Fitting a minibinder to a DUF3108 domain-containing protein

How does a small protein grip a surface lined with oily, flexible methionines and interspersed with polar and charged groups? That is the problem this DUF3108 domain-containing protein from Catalimonadaceae poses for an 81-residue helical binder. All structures and binding effects here are computed, not measured, and may be mistaken.

Target sequence: MKNTVCALLSLLVYTGVFGQSCDDNFYRMEKGSTFHLTNYDKKDKVTGKQENVVMKVNESGDGLTATIHTKVFDKKDKLLTDGEFEVVCEGDRIKIDMDQMLQSMEQLKSMEGMETEIESDFITLPSDMEIGQELPDSKTTITVKMGGGNSNMMSNDVFIKNRKVAAQEEVTTPAGTFECYKITFETEVNMKVMGMNRTQTFSGANWFARNVGMVKTENYDDKGNLQSYTLLTALK

Starting binder: GEEEEEEEEEEFEEFEKEFKEEDDDEEKDVLAFFPSVYTYEERFKIFIRFKKVKGGDTDESFKKFLSLVYLLYIFIVVVLL

Here is the predicted structure of the unmutated complex.
Amino acid sequence: MKNTVCALLSLLVYTGVFGQSCDDNFYRMEKGSTFHLTNYDKKDKVTGKQENVVMKVNESGDGLTATIHTKVFDKKDKLLTDGEFEVVCEGDRIKIDMDQMLQSMEQLKSMEGMETEIESDFITLPSDMEIGQELPDSKTTITVKMGGGNSNMMSNDVFIKNRKVAAQEEVTTPAGTFECYKITFETEVNMKVMGMNRTQTFSGANWFARNVGMVKTENYDDKGNLQSYTLLTALK
Amino acid sequence: GEEEEEEEEEEFEEFEKEFKEEDDDEEKDVLAFFPSVYTYEERFKIFIRFKKVKGGDTDESFKKFLSLVYLLYIFIVVVLL
């Protein structure tokens, strides 16, 4: 009996070291919760808004999948889309699957014969982040094809690179005050339109809070000047 | 041939001229974006390649395509930041 008890205790400790659950992930996954993000330019003018509702949260294996109803607005408060997307949490990783939401945009629906696909990679947000920690890269790919799938009319490859935990600090927005991890990064966008390639580079920072998600972003040009920012403007 | 290329270039020049004369605020943003990324020669090649894929009477379709290019770029910036 002594050996059996020791083995069970060791097993419990061992499993605790390896497990990171989605219970404290860096996205809002509470059914019925609402969260709004507002985008601003460098002159503090609103350039867009995203109004979200968590419709349901389902367990899938050892992860969670949230279904989010979203309304996205441009700077003129024109509704661009009213649709749903999924957020998948797997351990220390979050994936936002916006393919169906992108398909619901009014400008896409007016373009008969064009098909759009988006493939998002997971983004790593471990619960035990340390200042100076480097985080894995992430990639998102968007393609637009003419029907039949033989002609790529446009593609965008978006790489988020050199992700680093820069600080742990409080951030205050219209939605409240949040304990955040600040992650700095570089973004490379490779745009191809009718075979014509362009590469643009940016840098930025994201502030994430547990069980809230993105609280603040800042986007900088290649000279380090602020271009735009985003704030969490409502959370309930 | 050379004659077809000159006709296509004249068509593109007229398209861009008419596009620049639009009063719509949404199209003004597209007007600013497309030339900020691509040179005239590149925009002409994009126009020609689009016509080959889409075919036919294409000016309105090309305007919608350019608006889609702009929308997806903005969506990427908004979503991924």

Replacements are always in the binder, and the residues they contact are the target's. Each design is built on the reference, the best design so far, and compared with it.

1. Binder F50 rests on target M153 and M194, and V79 on M98. Does F50K/V79L give the target a stronger partner? No, a much weaker one is predicted, with no reliable pose. Putting a charge among methionines is a plausible cause, though the replacements are not tested separately.

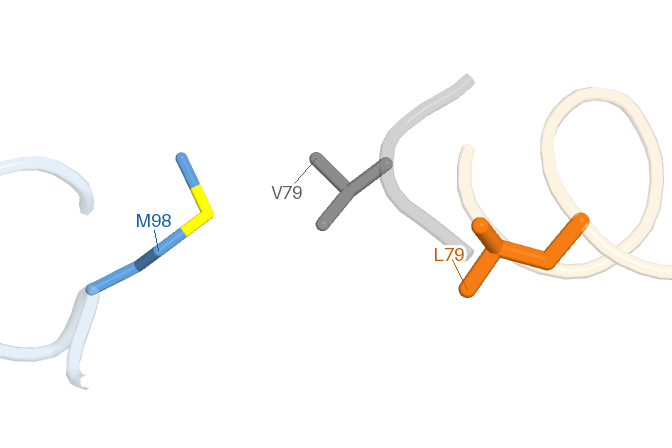
V79L near target M98, laid onto the earlier pose, with the old side chain gray, the new one orange and target residues blue. Throughout, dashed lines are the polar contacts of just the one model drawn; the text follows the consensus of the predictions, so the two can differ.

2. Binder Y38 lies against M191, V193, M196 and R198 and hydrogen-bonds to the M196 backbone, while L72 touches L102 and M154. Does binding rise after Y38R/L72I? No, predicted binding falls, and the binder cannot be placed with confidence. Arginine may be repelled by target R198, and branched isoleucine may fit differently from leucine.

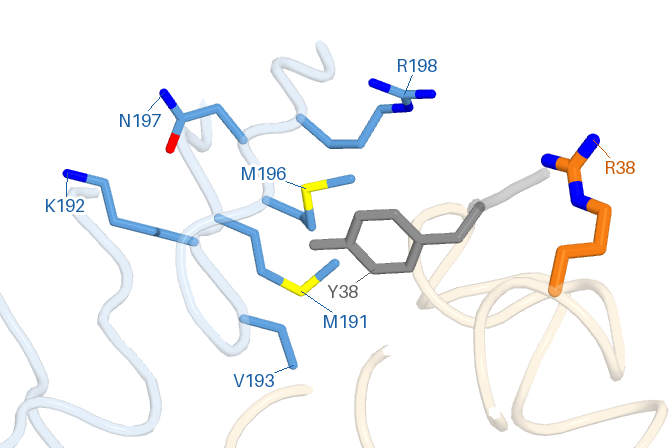
Y38R laid onto the earlier pose, near target M191, V193, M196 and R198.

3. Binder E26 pairs with K78 but sits near the like-charged D74, and V37 touches M191 and R198. S67 has no steady partner, and V78 grazes N39. If we make E26L/V37L/S67Q/V78R, do we lose affinity? No, we gain a great deal in the prediction, and this becomes the reference. L37 reaches Q200, Q67 hydrogen-bonds to Q107, and R78 bonds to N39 and the backbone of T47 and F73. L26 makes little contact, while binder D24 takes over the salt bridge to K78. New polar bonds and reduced repulsion may both contribute.

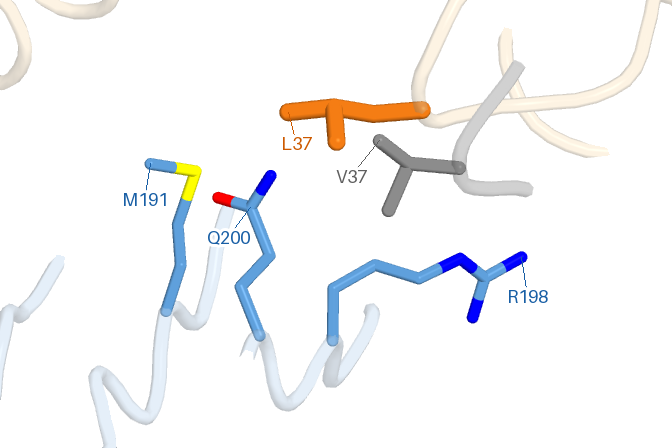
V37L with target M191, R198 and Q200.

4. Binder R49 lies along M194 and bonds to its backbone, and Y73 touches M191. Would R49N/Y73I bind better or worse than the reference? Much worse, by prediction. Both new residues keep those contacts, so these do not explain the drop, although the D24 salt bridge and the L37 contact with Q200 disappear.

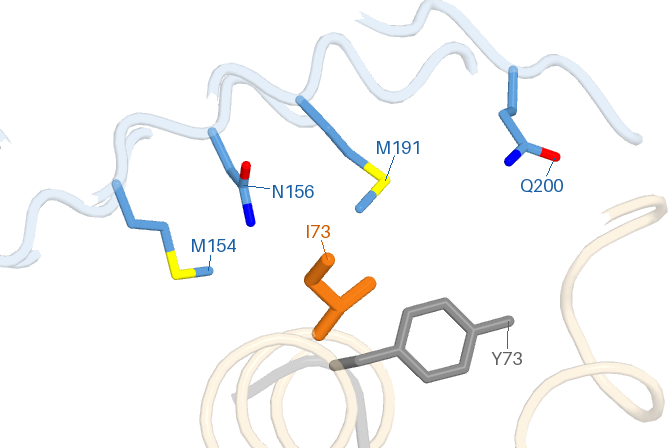
Y73I with target M154, N156, M191 and Q200.

5. Binder D25 pairs with K76, and E42 with R198. F65 nestles among M111, M153, M154, V193 and M194, and I76 meets I142, N156 and V158. Would ordering D25K/E42P/F65L/I76L give us a better binder? No, a far worse one is expected, and no dependable pose emerges. Charge reversal, a helix-straining proline and reshaped hydrophobic contacts could each be responsible.

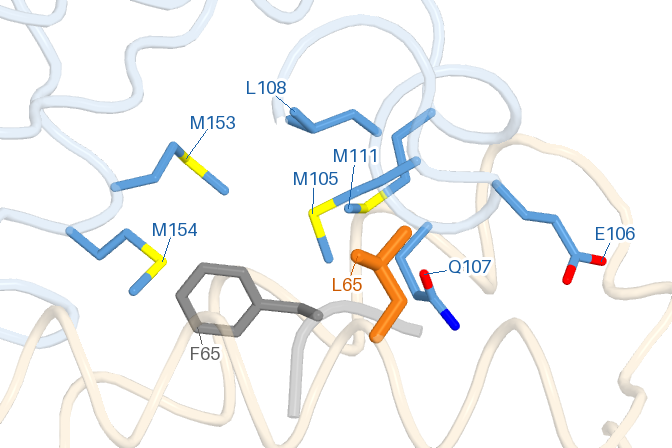
F65L laid onto the earlier pose, near target L108, M111, M153 and M154.

6. Binder R49 bonds to the M194 backbone, and the terminal L81 touches I160, T187 and F202. Does R49K/L81I make a stronger partner? No, a predicted equivalent, so the reference stays. K49 lies on M194 without the hydrogen bond, suggesting that the bond is dispensable. I81 keeps similar hydrophobic packing against F185, T187 and F202.

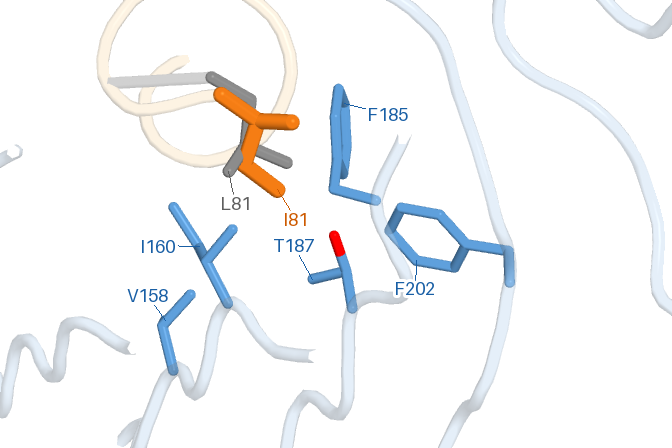
L81I with target I160, F185, T187 and F202.

7. Binder D25 pairs with K76, D29 has no steady partner, Y38 bonds to the M196 backbone, and V79 touches F85. Does binding rise after D25V/D29E/Y38F/V79H? No, modelled binding stays flat, and the reference stands. V25 rests on D74, K75 and K76, E29 remains free, and H79 only brushes Q50. F38 still covers V193, M196 and R198, so the ring probably matters more than its hydroxyl.

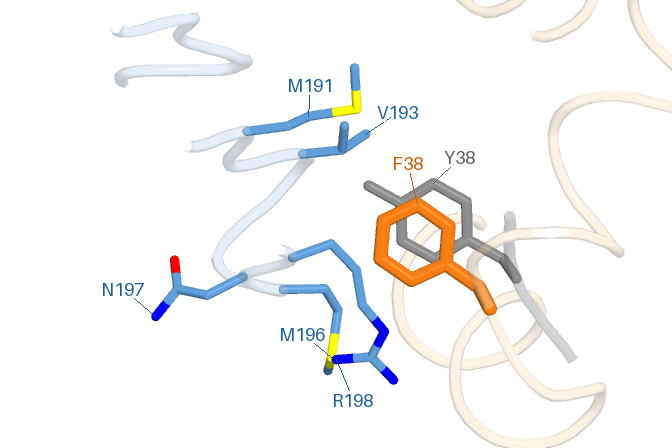
Y38F with target V193, M196 and R198.

8. Binder F33 touches M191, R49 holds M194, S61 grazes M111, and I76 meets I142, N156 and V158. Do we lose affinity with F33L/R49I/S61E/I76V? Yes, predicted affinity falls sharply. The binder shifts, L33 loses M191 and V76 keeps only I142, while I49 stays on M194 and E61 makes little contact. The smaller side chains at 33 and 76 may leave gaps.

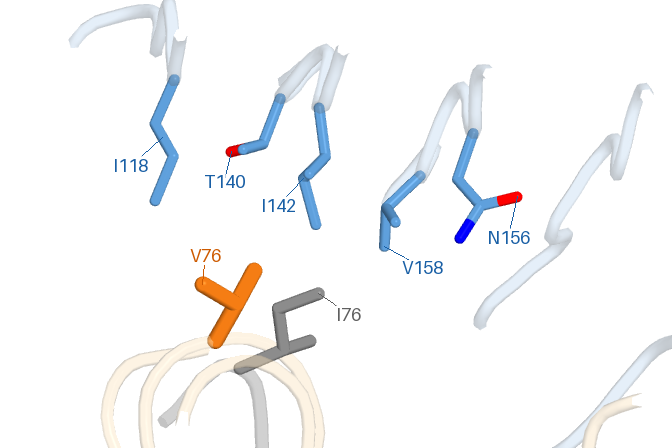
I76V with target I142, N156 and V158.

9. Binder F65 sits among methionines, L72 touches L102 and M154, I76 meets I142, N156 and V158, and R78 bonds to N39. Would F65I/L72P/I76V/R78A bind better or worse? Far worse, in the model. The pose moves, I65 touches only M114 and M153, and the other new residues have no steady partners. Lost bulk and a proline within this helix probably undermine its whole binding face.

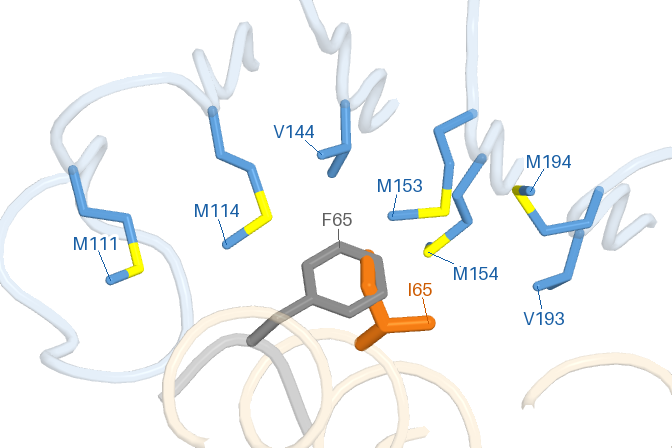
F65I with target M111, M114, M153 and M154.

10. Binder L71 touches target L80, M105 and Q107, and L81 lies on I160, T187 and F202. Would ordering L71S/L81V get us a better binder? No, an equivalent one is predicted, and the reference is unchanged. S71 hydrogen-bonds to Q107 as binder Q67 loses that bond, and V81 touches F185. Neither position seems to need leucine's bulk.

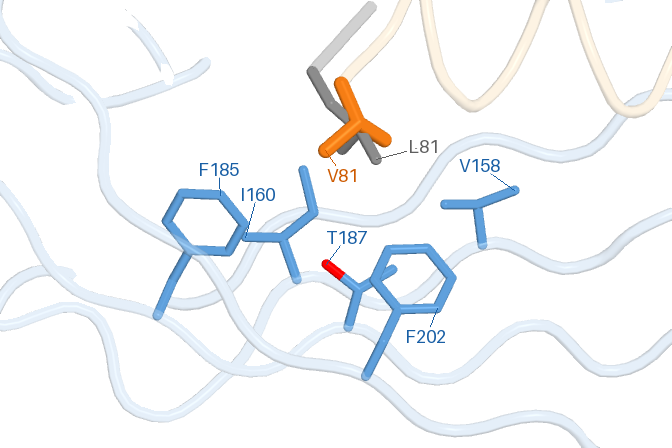
L81V with target I160, F185, T187 and F202.

11. Binder E42 pairs with R198, L71 touches M105 and Q107, F75 lies among V72, T81, M98, M101 and M105, and R78 bonds to N39. Does E42H/L71V/F75Y/R78P give the target a stronger partner? No, a far weaker one is expected. In a shifted pose V71 keeps its contacts, but H42 has no salt bridge, Y75 leaves the methionines to bond with the T47 backbone, and P78 loses N39. Proline may distort the helix, and the hydroxyl may suit the oily pocket poorly.

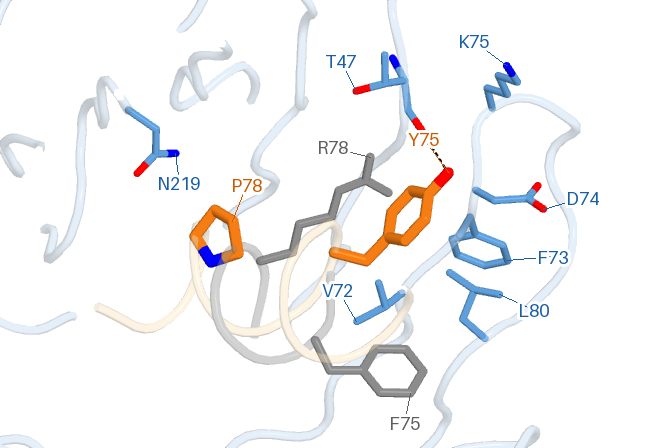
F75Y/R78P with the old binder laid onto the new pose, near target T47, V72, D74, L80 and N219.

12. Binder L37 touches M191 and Q200, R49 holds M194, I76 meets I142, N156 and V158, and L80 touches T140 and V158. Does binding rise after L37R/R49Q/I76M/L80I? No, it is predicted to fall steeply, with no trustworthy pose. Arginine near target R198 may be unwelcome, and position 76 may need isoleucine's shape.

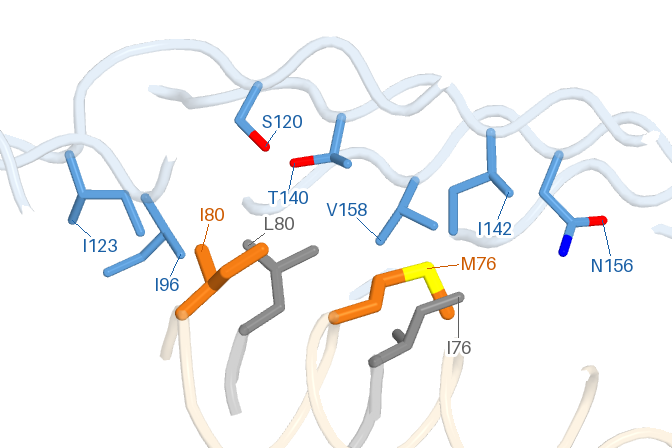
L80I and I76M with target T140, I142, N156 and V158.

13. Binder L26 grazes target L80, L37 touches M191 and Q200, L68 sits among M105, Q107, L108, V144 and M154, and R78 bonds to N39. If we make L26A/L37M/L68N/R78H, do we lose affinity? Yes, computed affinity drops greatly, and the pose is uncertain. Asparagine would bring a polar amide into oily surroundings, and histidine lacks arginine's reach.

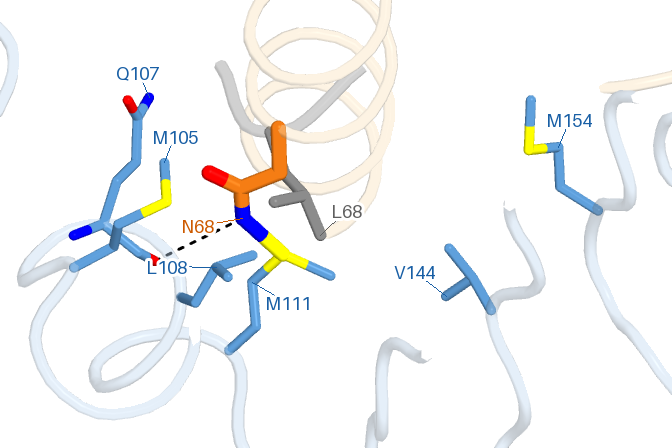
L68N with target M105, L108, V144 and M154.

14. Binder R49 holds M194, K64 pairs with E106, Q67 bonds to Q107, and R78 to N39. Would R49G/K64D/Q67L/R78M bind better or worse? The prediction is much worse. The binder shifts and G49 barely reaches the target. D64 bonds to S110, while L67 and M78 merely rest against Q107 and N219, respectively. Lost polar bonds and a helix-loosening glycine are likely contributors.

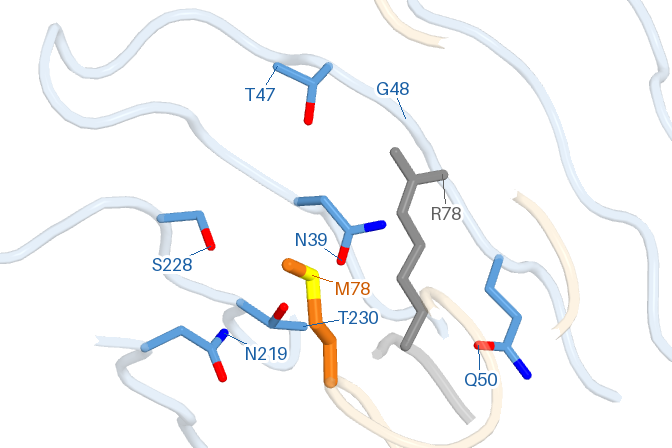
R78M with target N39, T47, Q50 and N219.

15. Binder E42 touches M196 and pairs with R198, while K64 touches Q107 and pairs with E106. Would ordering E42P/K64F give us a better binder? No, a much worse one is predicted, without a credible pose. Both salt bridges become impossible, and proline may also disturb its helix.

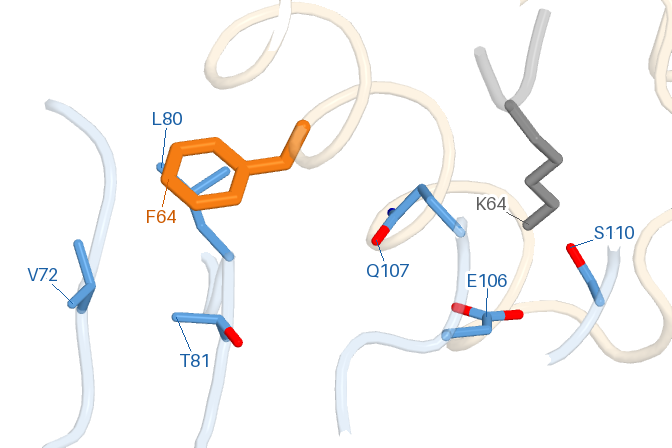
K64F laid onto the earlier pose, near target E106, Q107 and S110.

16. Binder K45 has no steady partner, and V79 touches F85. Does K45I/V79F give the target a stronger partner? Yes, a stronger one is predicted, and it becomes the reference. I45 settles on M196, and F79 spreads across Q50, T70, V72, F85, M98 and M101. The large ring probably fills space that valine leaves open, though either replacement may supply the gain.

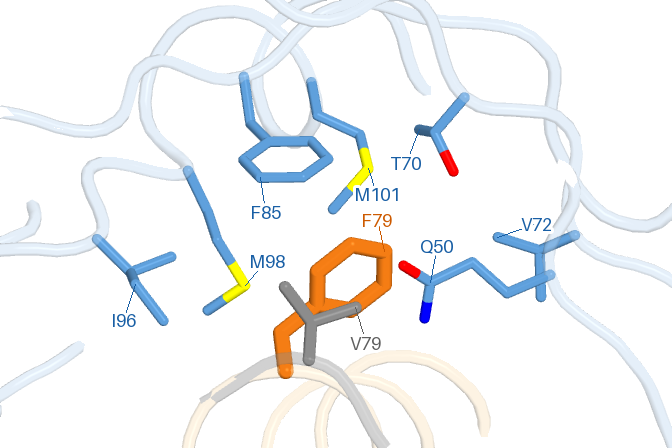
V79F with target Q50, T70, V72, F85, M98 and M101.

17. Binder Y38 bonds to the M196 backbone and covers R198, E42 pairs with R198, L71 touches M105 and Q107, and L80 meets M98 and T140. Does binding rise after Y38M/E42Q/L71Y/L80I? No, predicted binding falls heavily. Y71 and I80 keep their predecessors' contacts, but M38 and Q42 both let go of R198 while staying on M196. Losing the ring and the charge beside that arginine is the likeliest explanation.

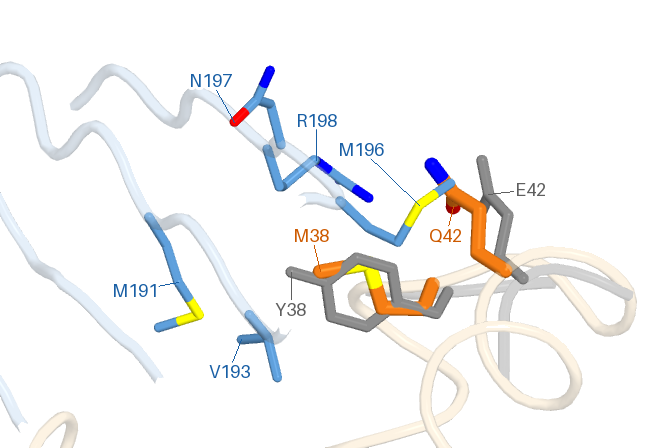
Y38M/E42Q with target V193, M196 and R198.

The best design is number 16, which carries E26L/V37L/K45I/S67Q/V78R/V79F. It is predicted to bind far better than the starting binder, with a confidently modelled interface.

Final binder: GEEEEEEEEEEFEEFEKEFKEEDDDLEKDVLAFFPSLYTYEERFIIFIRFKKVKGGDTDESFKKFLQLVYLLYIFIVRFLL

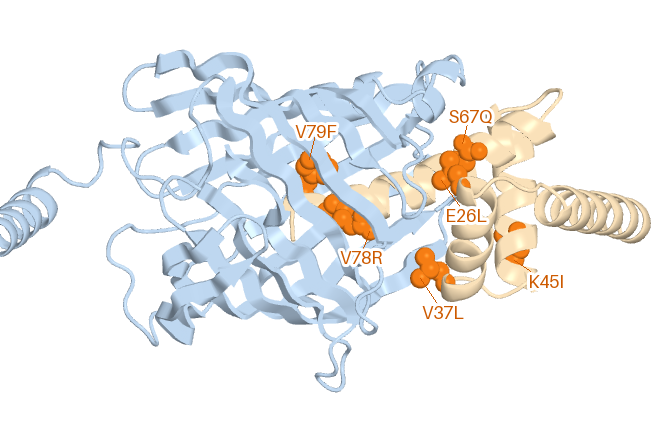
The final complex, with the target pale blue, the binder pale orange and side chains that differ from the start as orange spheres.

What does this target want? The predictions favor a broad hydrophobic face on the binder's last helix, formed by F65, L68, L72, F75, I76 and an aromatic F79. Binder L37, I45, I46, F50 and a ring at 38 cover the target's stretch from M191 to M196. Among polar groups, they favor an acid at binder 42 for target R198 and arginine at 78 for target N39. Binder 25, 71 and 81 appear more forgiving, and lysine can stand in at 49.

The predictions argue against helical prolines, polar or charged groups in the oily patches, and positive charges beside target R198. Every design that replaces binder E42, I76 or R78 fares much worse in the model, but each carries other replacements too, so the importance of any single position remains an inference.